# Editing a minibinder against a bacterial amidase

The target was a bacterial nicotinamidase-related amidase.

Target sequence: MTDMALVFIDVQKGFTATTWGERNNPMAEHRMKELLQYWREKKRLIIHVQHASKEISSPLHPAKSGFAFQDSFEPLPGEWHVIKSVNSAFIGTGLHVKLREHHIEDLVFAGLTTPHCVSTTVRMAANYGYNCTVVEDATAAFRMQDHRGEWLSAEESHQFALAHLHQEFAHVQSTSSLVREQAEVESLFYD

Starting binder sequence: SKEEILRRILQEFVDAGKITPHDYKSQLVYLMQQGTDTPEEIEELARTTLEAFAAALARDREARR

The predicted pose of the binder on its target:
Amino acid sequence: MTDMALVFIDVQKGFTATTWGERNNPMAEHRMKELLQYWREKKRLIIHVQHASKEISSPLHPAKSGFAFQDSFEPLPGEWHVIKSVNSAFIGTGLHVKLREHHIEDLVFAGLTTPHCVSTTVRMAANYGYNCTVVEDATAAFRMQDHRGEWLSAEESHQFALAHLHQEFAHVQSTSSLVREQAEVESLFYD
Amino acid sequence: SKEEILRRILQEFVDAGKITPHDYKSQLVYLMQQGTDTPEEIEELARTTLEAFAAALARDREARR
Repeated sequence: MTDMALVFIDVQKGFTATTWGERNNPMAEHRMKELLQYWREKKRLIIHVQHASKEISSPLHPAKSGFAFQDSFEPLPGEWHVIKSVNSAFIGTGLHVKLREHHIEDLVFAGLTTPHCVSTTVRMAANYGYNCTVVEDATAAFRMQDHRGEWLSAEESHQFALAHLHQEFAHVQSTSSLVREQAEVESLFYD
Repeated sequence: SKEEILRRILQEFVDAGKITPHDYKSQLVYLMQQGTDTPEEIEELARTTLEAFAAALARDREARR
């Protein structure tokens, strides 16, 4: 049984701006911190993905303060740091090659946003053959308009994105279920 | 070299307290990926980006007070 790598997608200050509107999962960063603490305690691989928008007006553009990681989510020595400019963390980053070189097969995804960068990266990881898990309460979405101008709530967008990933691309778990499962596996090996 | 120019400029901003060591790393990776060819292009983009970034950080610190 191999250790899972934890992948944080775009946990940056730019997503705290009020201009995004309604977000679901107000506790998502708290759940991300629980995962982060567990992975650091177990000395497992943590990968921090940072989005560098090419659009100067984006809060995630490198000239904006929003480009910085949120407090507490800065990479520590030994943790990986990946910068992307599109929705997939695999495009233009060398992430796939580096994962292969380190024999990583299992990935856990948390971060922002469920329907966009998380979904795109997870779908691509699954197509590469990684065993993917998405943590439902450690990801979040914002409200959005559909192509007819009708509002989709943050929760609806989040749940539709998870449904599209479920079974086809990833396992969907809560933070507590994942941590409990990992702790139970370790207990069996050390008993 | 491009990396030498960028590291010099980034260290200047870190030494001035305008950006953090974490910001240094993020901006180095970003600026290395840009299609700048001459020392003048490299320095212009780096200083433009970093001045804007540092100014935005300073405004955010003022707003939190």

All structures and binding effects described here were computed predictions, not measurements.

## 1. Y30->I and Q33->F

The affinity of the binder carrying Y30->I and Q33->F was estimated to be far below that of the starting design, which remained the incumbent. In the binder's second helix, Y30 had rested against target A52 and P62, while Q33 grazed target I83 and G92. The mutant could not be placed reliably on the target. Losing the aromatic ring at position 30 may have mattered, but neither edit was tested alone.

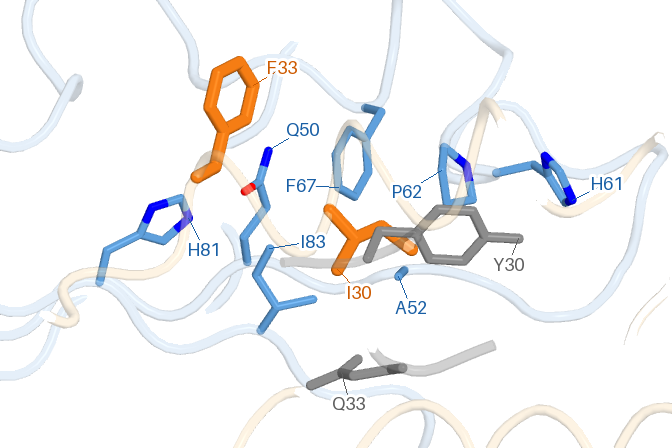
Y30->I and Q33->F, with old side chains gray, new ones orange and target residues, including A52, P62 and I83, blue. In every panel, a dashed line is a polar contact in that particular model; the text counts only contacts that most of the models share.

## 2. L57->E and D60->E

With L57->E and D60->E present, the binder's hold was predicted to loosen sharply. Both third-helix positions had met target S65, L57 through packing and D60 through a hydrogen bond. No dependable complex emerged, perhaps because one glutamate put charge into a packing contact or the other overreached its partner. Both edits were discarded.

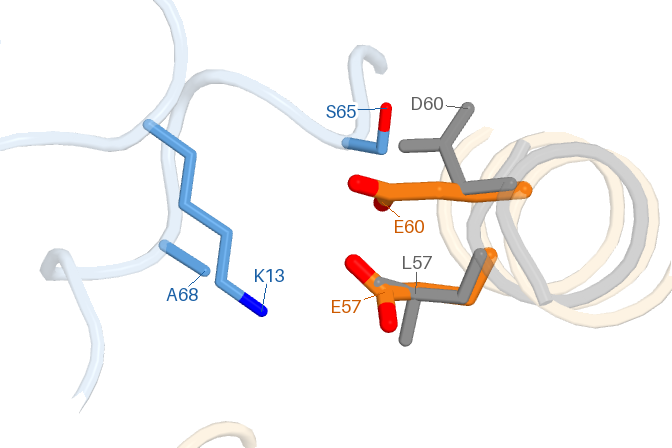
L57->E and D60->E beside target K13, S65 and A68.

## 3. S26->V and Q33->F

Together, S26->V and Q33->F were expected to weaken binding greatly, and the incumbent stayed. The binder's small S26 had sat against target F67, where branched valine may have fitted poorly. However, the mutant's binding mode was unresolved, and the bulky phenylalanine near target I83 could equally have been responsible.

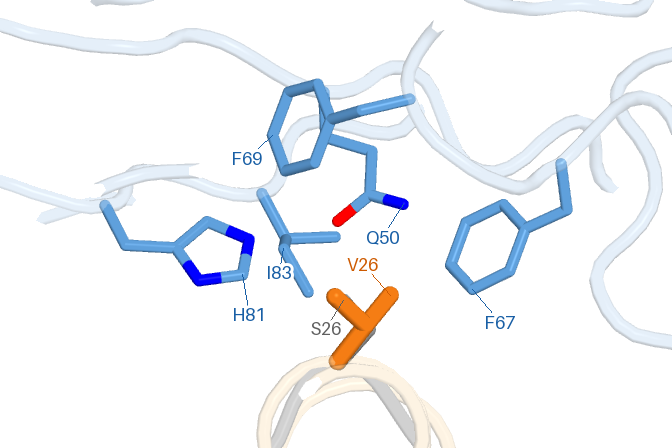
S26->V overlaid on the earlier design's pose, near target Q50, F67 and F69.

## 4. L57->F

The L57->F mutant's estimated affinity fell far below the incumbent's, and it was set aside. Leucine's contact with target S65 gave way to no trustworthy bound arrangement. Since phenylalanine is also hydrophobic, the result suggested that size or shape mattered here.

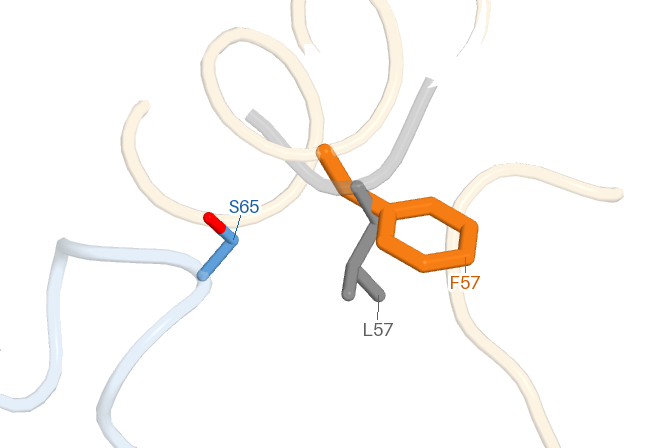
L57->F beside target S65.

## 5. Q27->W

Once Q27->W was introduced, the modelled hold loosened severely, so the edit was dropped. Binder Q27, in the second helix, had hydrogen-bonded to the backbone of target P62 and leaned on target F67. The mutant had no clear placement; tryptophan may have been too large to do both jobs.

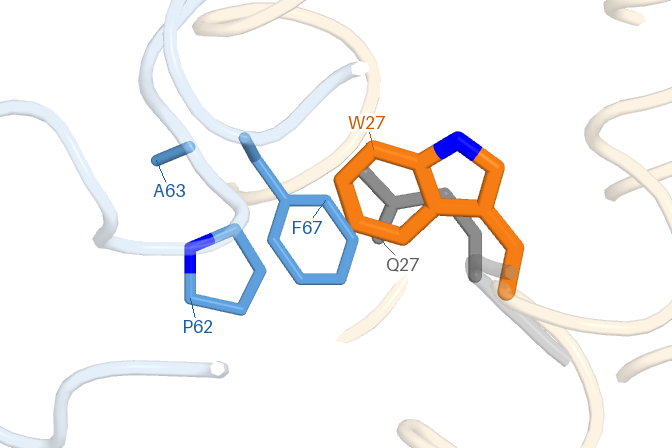
Q27->W superimposed on the earlier design's pose, with target P62, A63 and F67.

## 6. D23->G

D23->G was expected to weaken binding greatly and was not kept. Binder D23 had only brushed target A68, so its contacts did not explain why the mutant lacked a credible complex. Glycine, with its flexible backbone, may have destabilized the second helix.

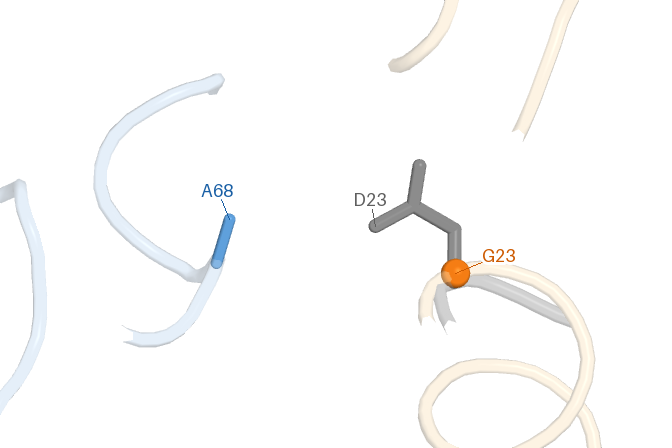
D23->G near target A68.

## 7. A56->S

The A56->S mutant's affinity was estimated to be far higher than the incumbent's, and it became the new incumbent. In the binder's third helix, alanine had simply touched target S65. Serine kept that contact, reached target K64 and hydrogen-bonded to both the backbone and side chain of S65. A small hydroxyl group apparently suited this polar patch.

Elsewhere, binder Q33 gained a hydrogen bond to the backbone of target I83, and a close approach between the positive charges of binder R64 and target K13 disappeared. Either change may have contributed.

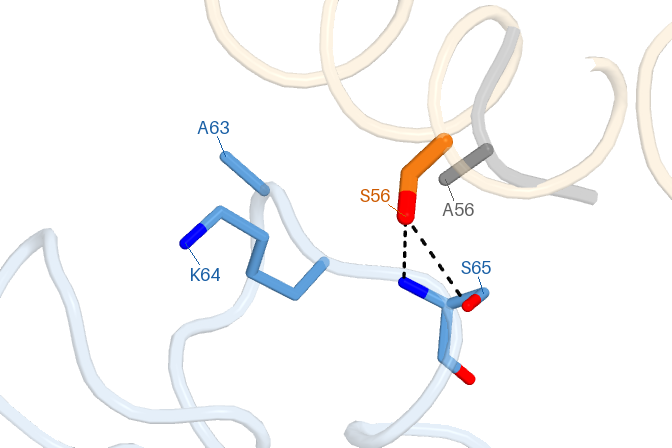
A56->S with target A63, K64 and S65.

## 8. Q27->H

With Q27->H in place, the hold was predicted to tighten, and the edit joined A56->S in the incumbent. Like glutamine, histidine hydrogen-bonded to the backbone of target P62 and lay against target F67, so the contacts alone did not explain the gain. Its compact ring may have presented a donor more rigidly, without tryptophan's bulk.

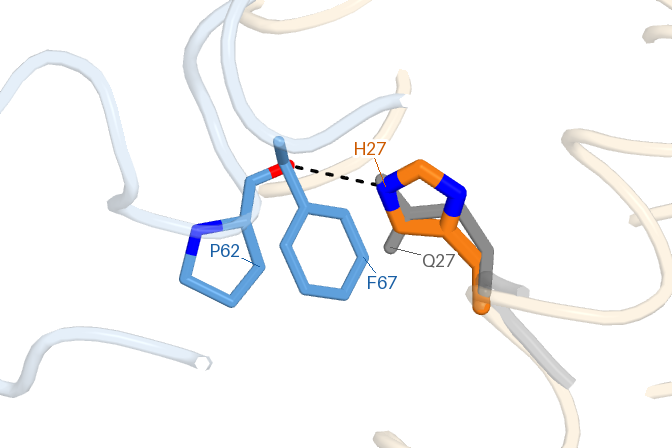
Q27->H beside target P62 and F67.

## 9. Q33->R and A52->L

Q33->R combined with A52->L was expected to weaken binding severely, and neither was retained. Binder Q33 had bonded to the backbone of target I83, while binder A52, in the third helix, nestled against target A63. Either larger side chain might have disturbed a close fit, but the mutant's placement was too uncertain to say which.

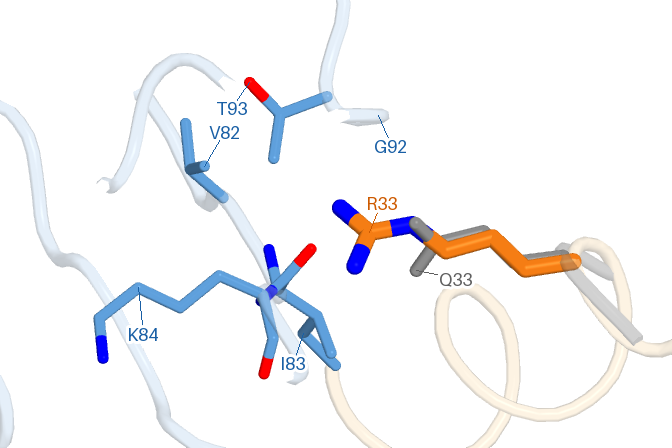
Q33->R laid over the earlier design's pose, near target I83, K84 and G92.

## 10. K25->S

The K25->S mutant's estimated affinity was close to that of the incumbent, which was retained. At this second-helix position, lysine and serine alike only skimmed target H81, suggesting that the long, charged side chain contributed little.

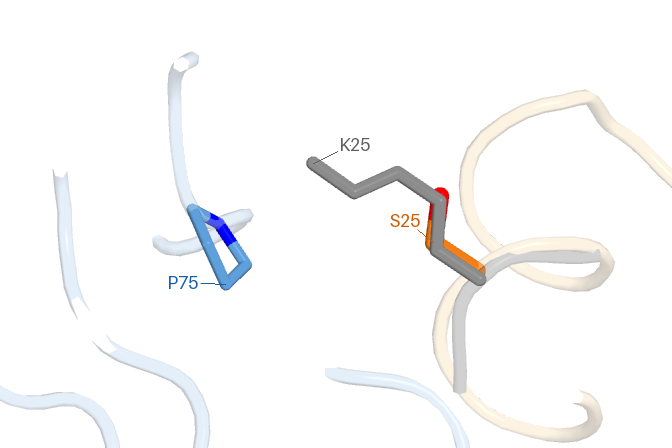
K25->S with target P75.

## 11. V29->I and Y30->W

When V29->I and Y30->W were both present, the computed hold tightened, and this mutant became the incumbent. Binder I29 kept valine's contact with target I83 and added target H81. Binder W30 covered target A52 and P62, as tyrosine had, and extended to I83. Binder K25 also settled against H81. The larger side chains plausibly covered this largely nonpolar surface more fully, although the gain could be assigned only to the pair.

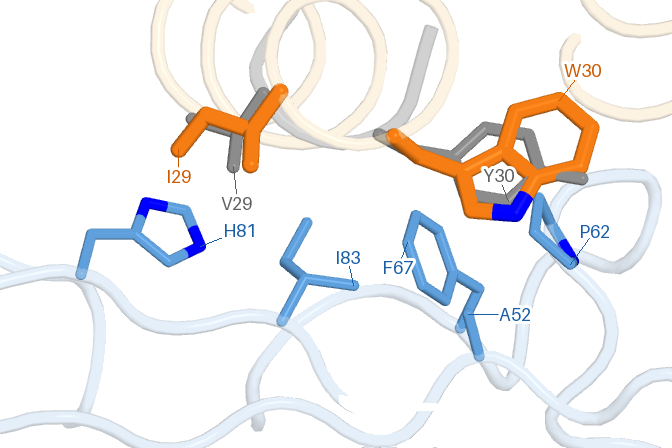
V29->I and Y30->W with target A52, P62, H81 and I83.

## 12. S26->V and S56->H

S26->V together with S56->H was expected to weaken binding greatly, so both serines stayed. By then, binder S26 hydrogen-bonded to target Q50 besides touching target F67, and binder S56 bonded to target S65. The mutant lost both hydroxyl groups and yielded no convincing complex. Valine at position 26 had again accompanied a large predicted loss, but again alongside another edit.

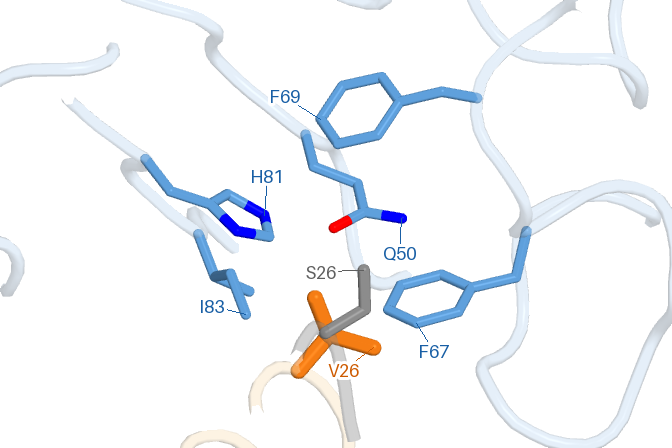
S26->V among target Q50, F67 and H81.

## 13. H27->V

The H27->V mutant's affinity was estimated to be far below the incumbent's, and histidine was kept. No reliable bound structure was obtained. Valine's side chain could not supply histidine's hydrogen bond to the backbone of target P62. Taken with glutamine and tryptophan, it suggested that this position needed a donor of moderate size.

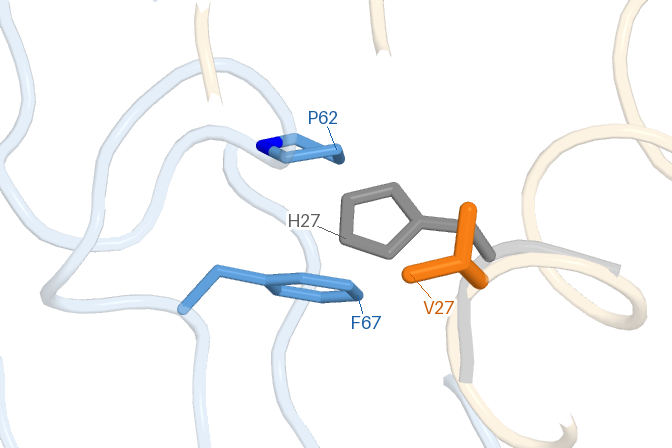
H27->V overlaid on the earlier design's pose, beside target P62 and F67.

## 14. W30->Y and R59->E

With W30->Y and R59->E present, the predicted hold stayed about the same, and the incumbent stood. Tyrosine retained contact with target A52 and P62 but not I83. Binder position 59, in the third helix, made no lasting contact as either residue. This hinted that V29->I had supplied much of the earlier paired gain, though R59->E clouded the comparison.

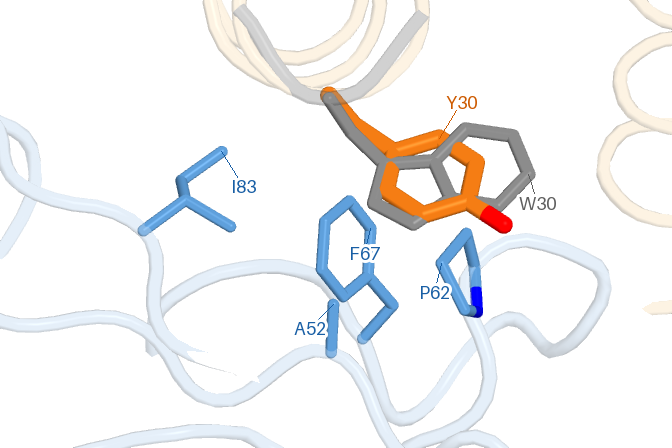
W30->Y with target A52, P62 and I83.

## 15. F53->V

F53->V was expected to weaken binding and was rejected. From the binder's third helix, F53 had spread across target A63, K64 and S65. Valine preserved the backbone-to-backbone hydrogen bond with A63 but packed against that residue alone, and binder W30 lost contact with target A52. The broad ring therefore seemed to support packing beyond its own site.

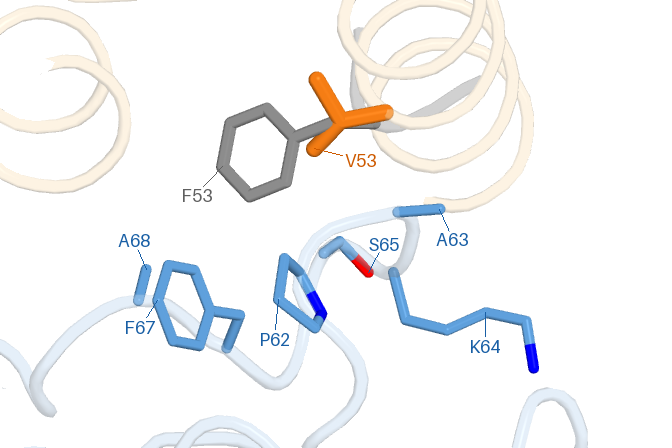
F53->V beside target A63, K64 and S65.

## 16. K25->N

The K25->N mutant's estimated affinity was similar to the incumbent's, and the edit was not adopted. Binder K25 had rested on target H81, which asparagine scarcely reached. As with serine, shortening this side chain appeared to cost little.

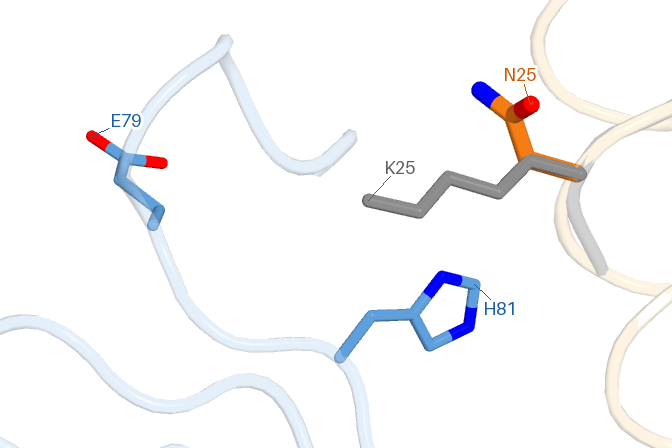
K25->N near target E79 and H81.

## The resulting design and what the target favored

The best design was mutant 11, which carried Q27->H, V29->I, Y30->W and A56->S. Its interface was modelled with confidence, and it was predicted to bind far better than the starting design.

Final binder sequence: SKEEILRRILQEFVDAGKITPHDYKSHLIWLMQQGTDTPEEIEELARTTLEAFAASLARDREARR

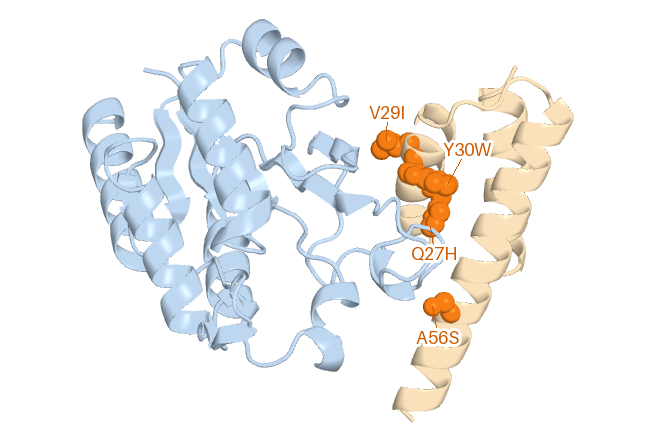
The whole final complex, with the target pale blue, the binder pale orange and side chains that differ from the start as orange spheres.

On the binder's second helix, the predictions favored a compact hydrogen-bond donor at position 27, with histidine the best tried, facing target P62 and F67. They also favored isoleucine at 29 paired with tryptophan or tyrosine at 30, covering target A52, P62, H81 and I83. Binder S26 and Q33 flanked this patch with hydrogen bonds to target Q50 and the backbone of I83.

On the third helix, they favored a broad aromatic ring at 53 and a small hydroxyl group at 56, both meeting target K64 and S65, with binder L57 and D60 retained around S65. Binder position 25 tolerated change, as position 59 appeared to.

The predictions argued against tryptophan or valine at binder position 27, valine at 53, phenylalanine at 57 and glycine at 23. Larger side chains at 26, 33, 52, 56 and 60, isoleucine at 30 and glutamate at 57 also warranted caution, although these were tested only in pairs.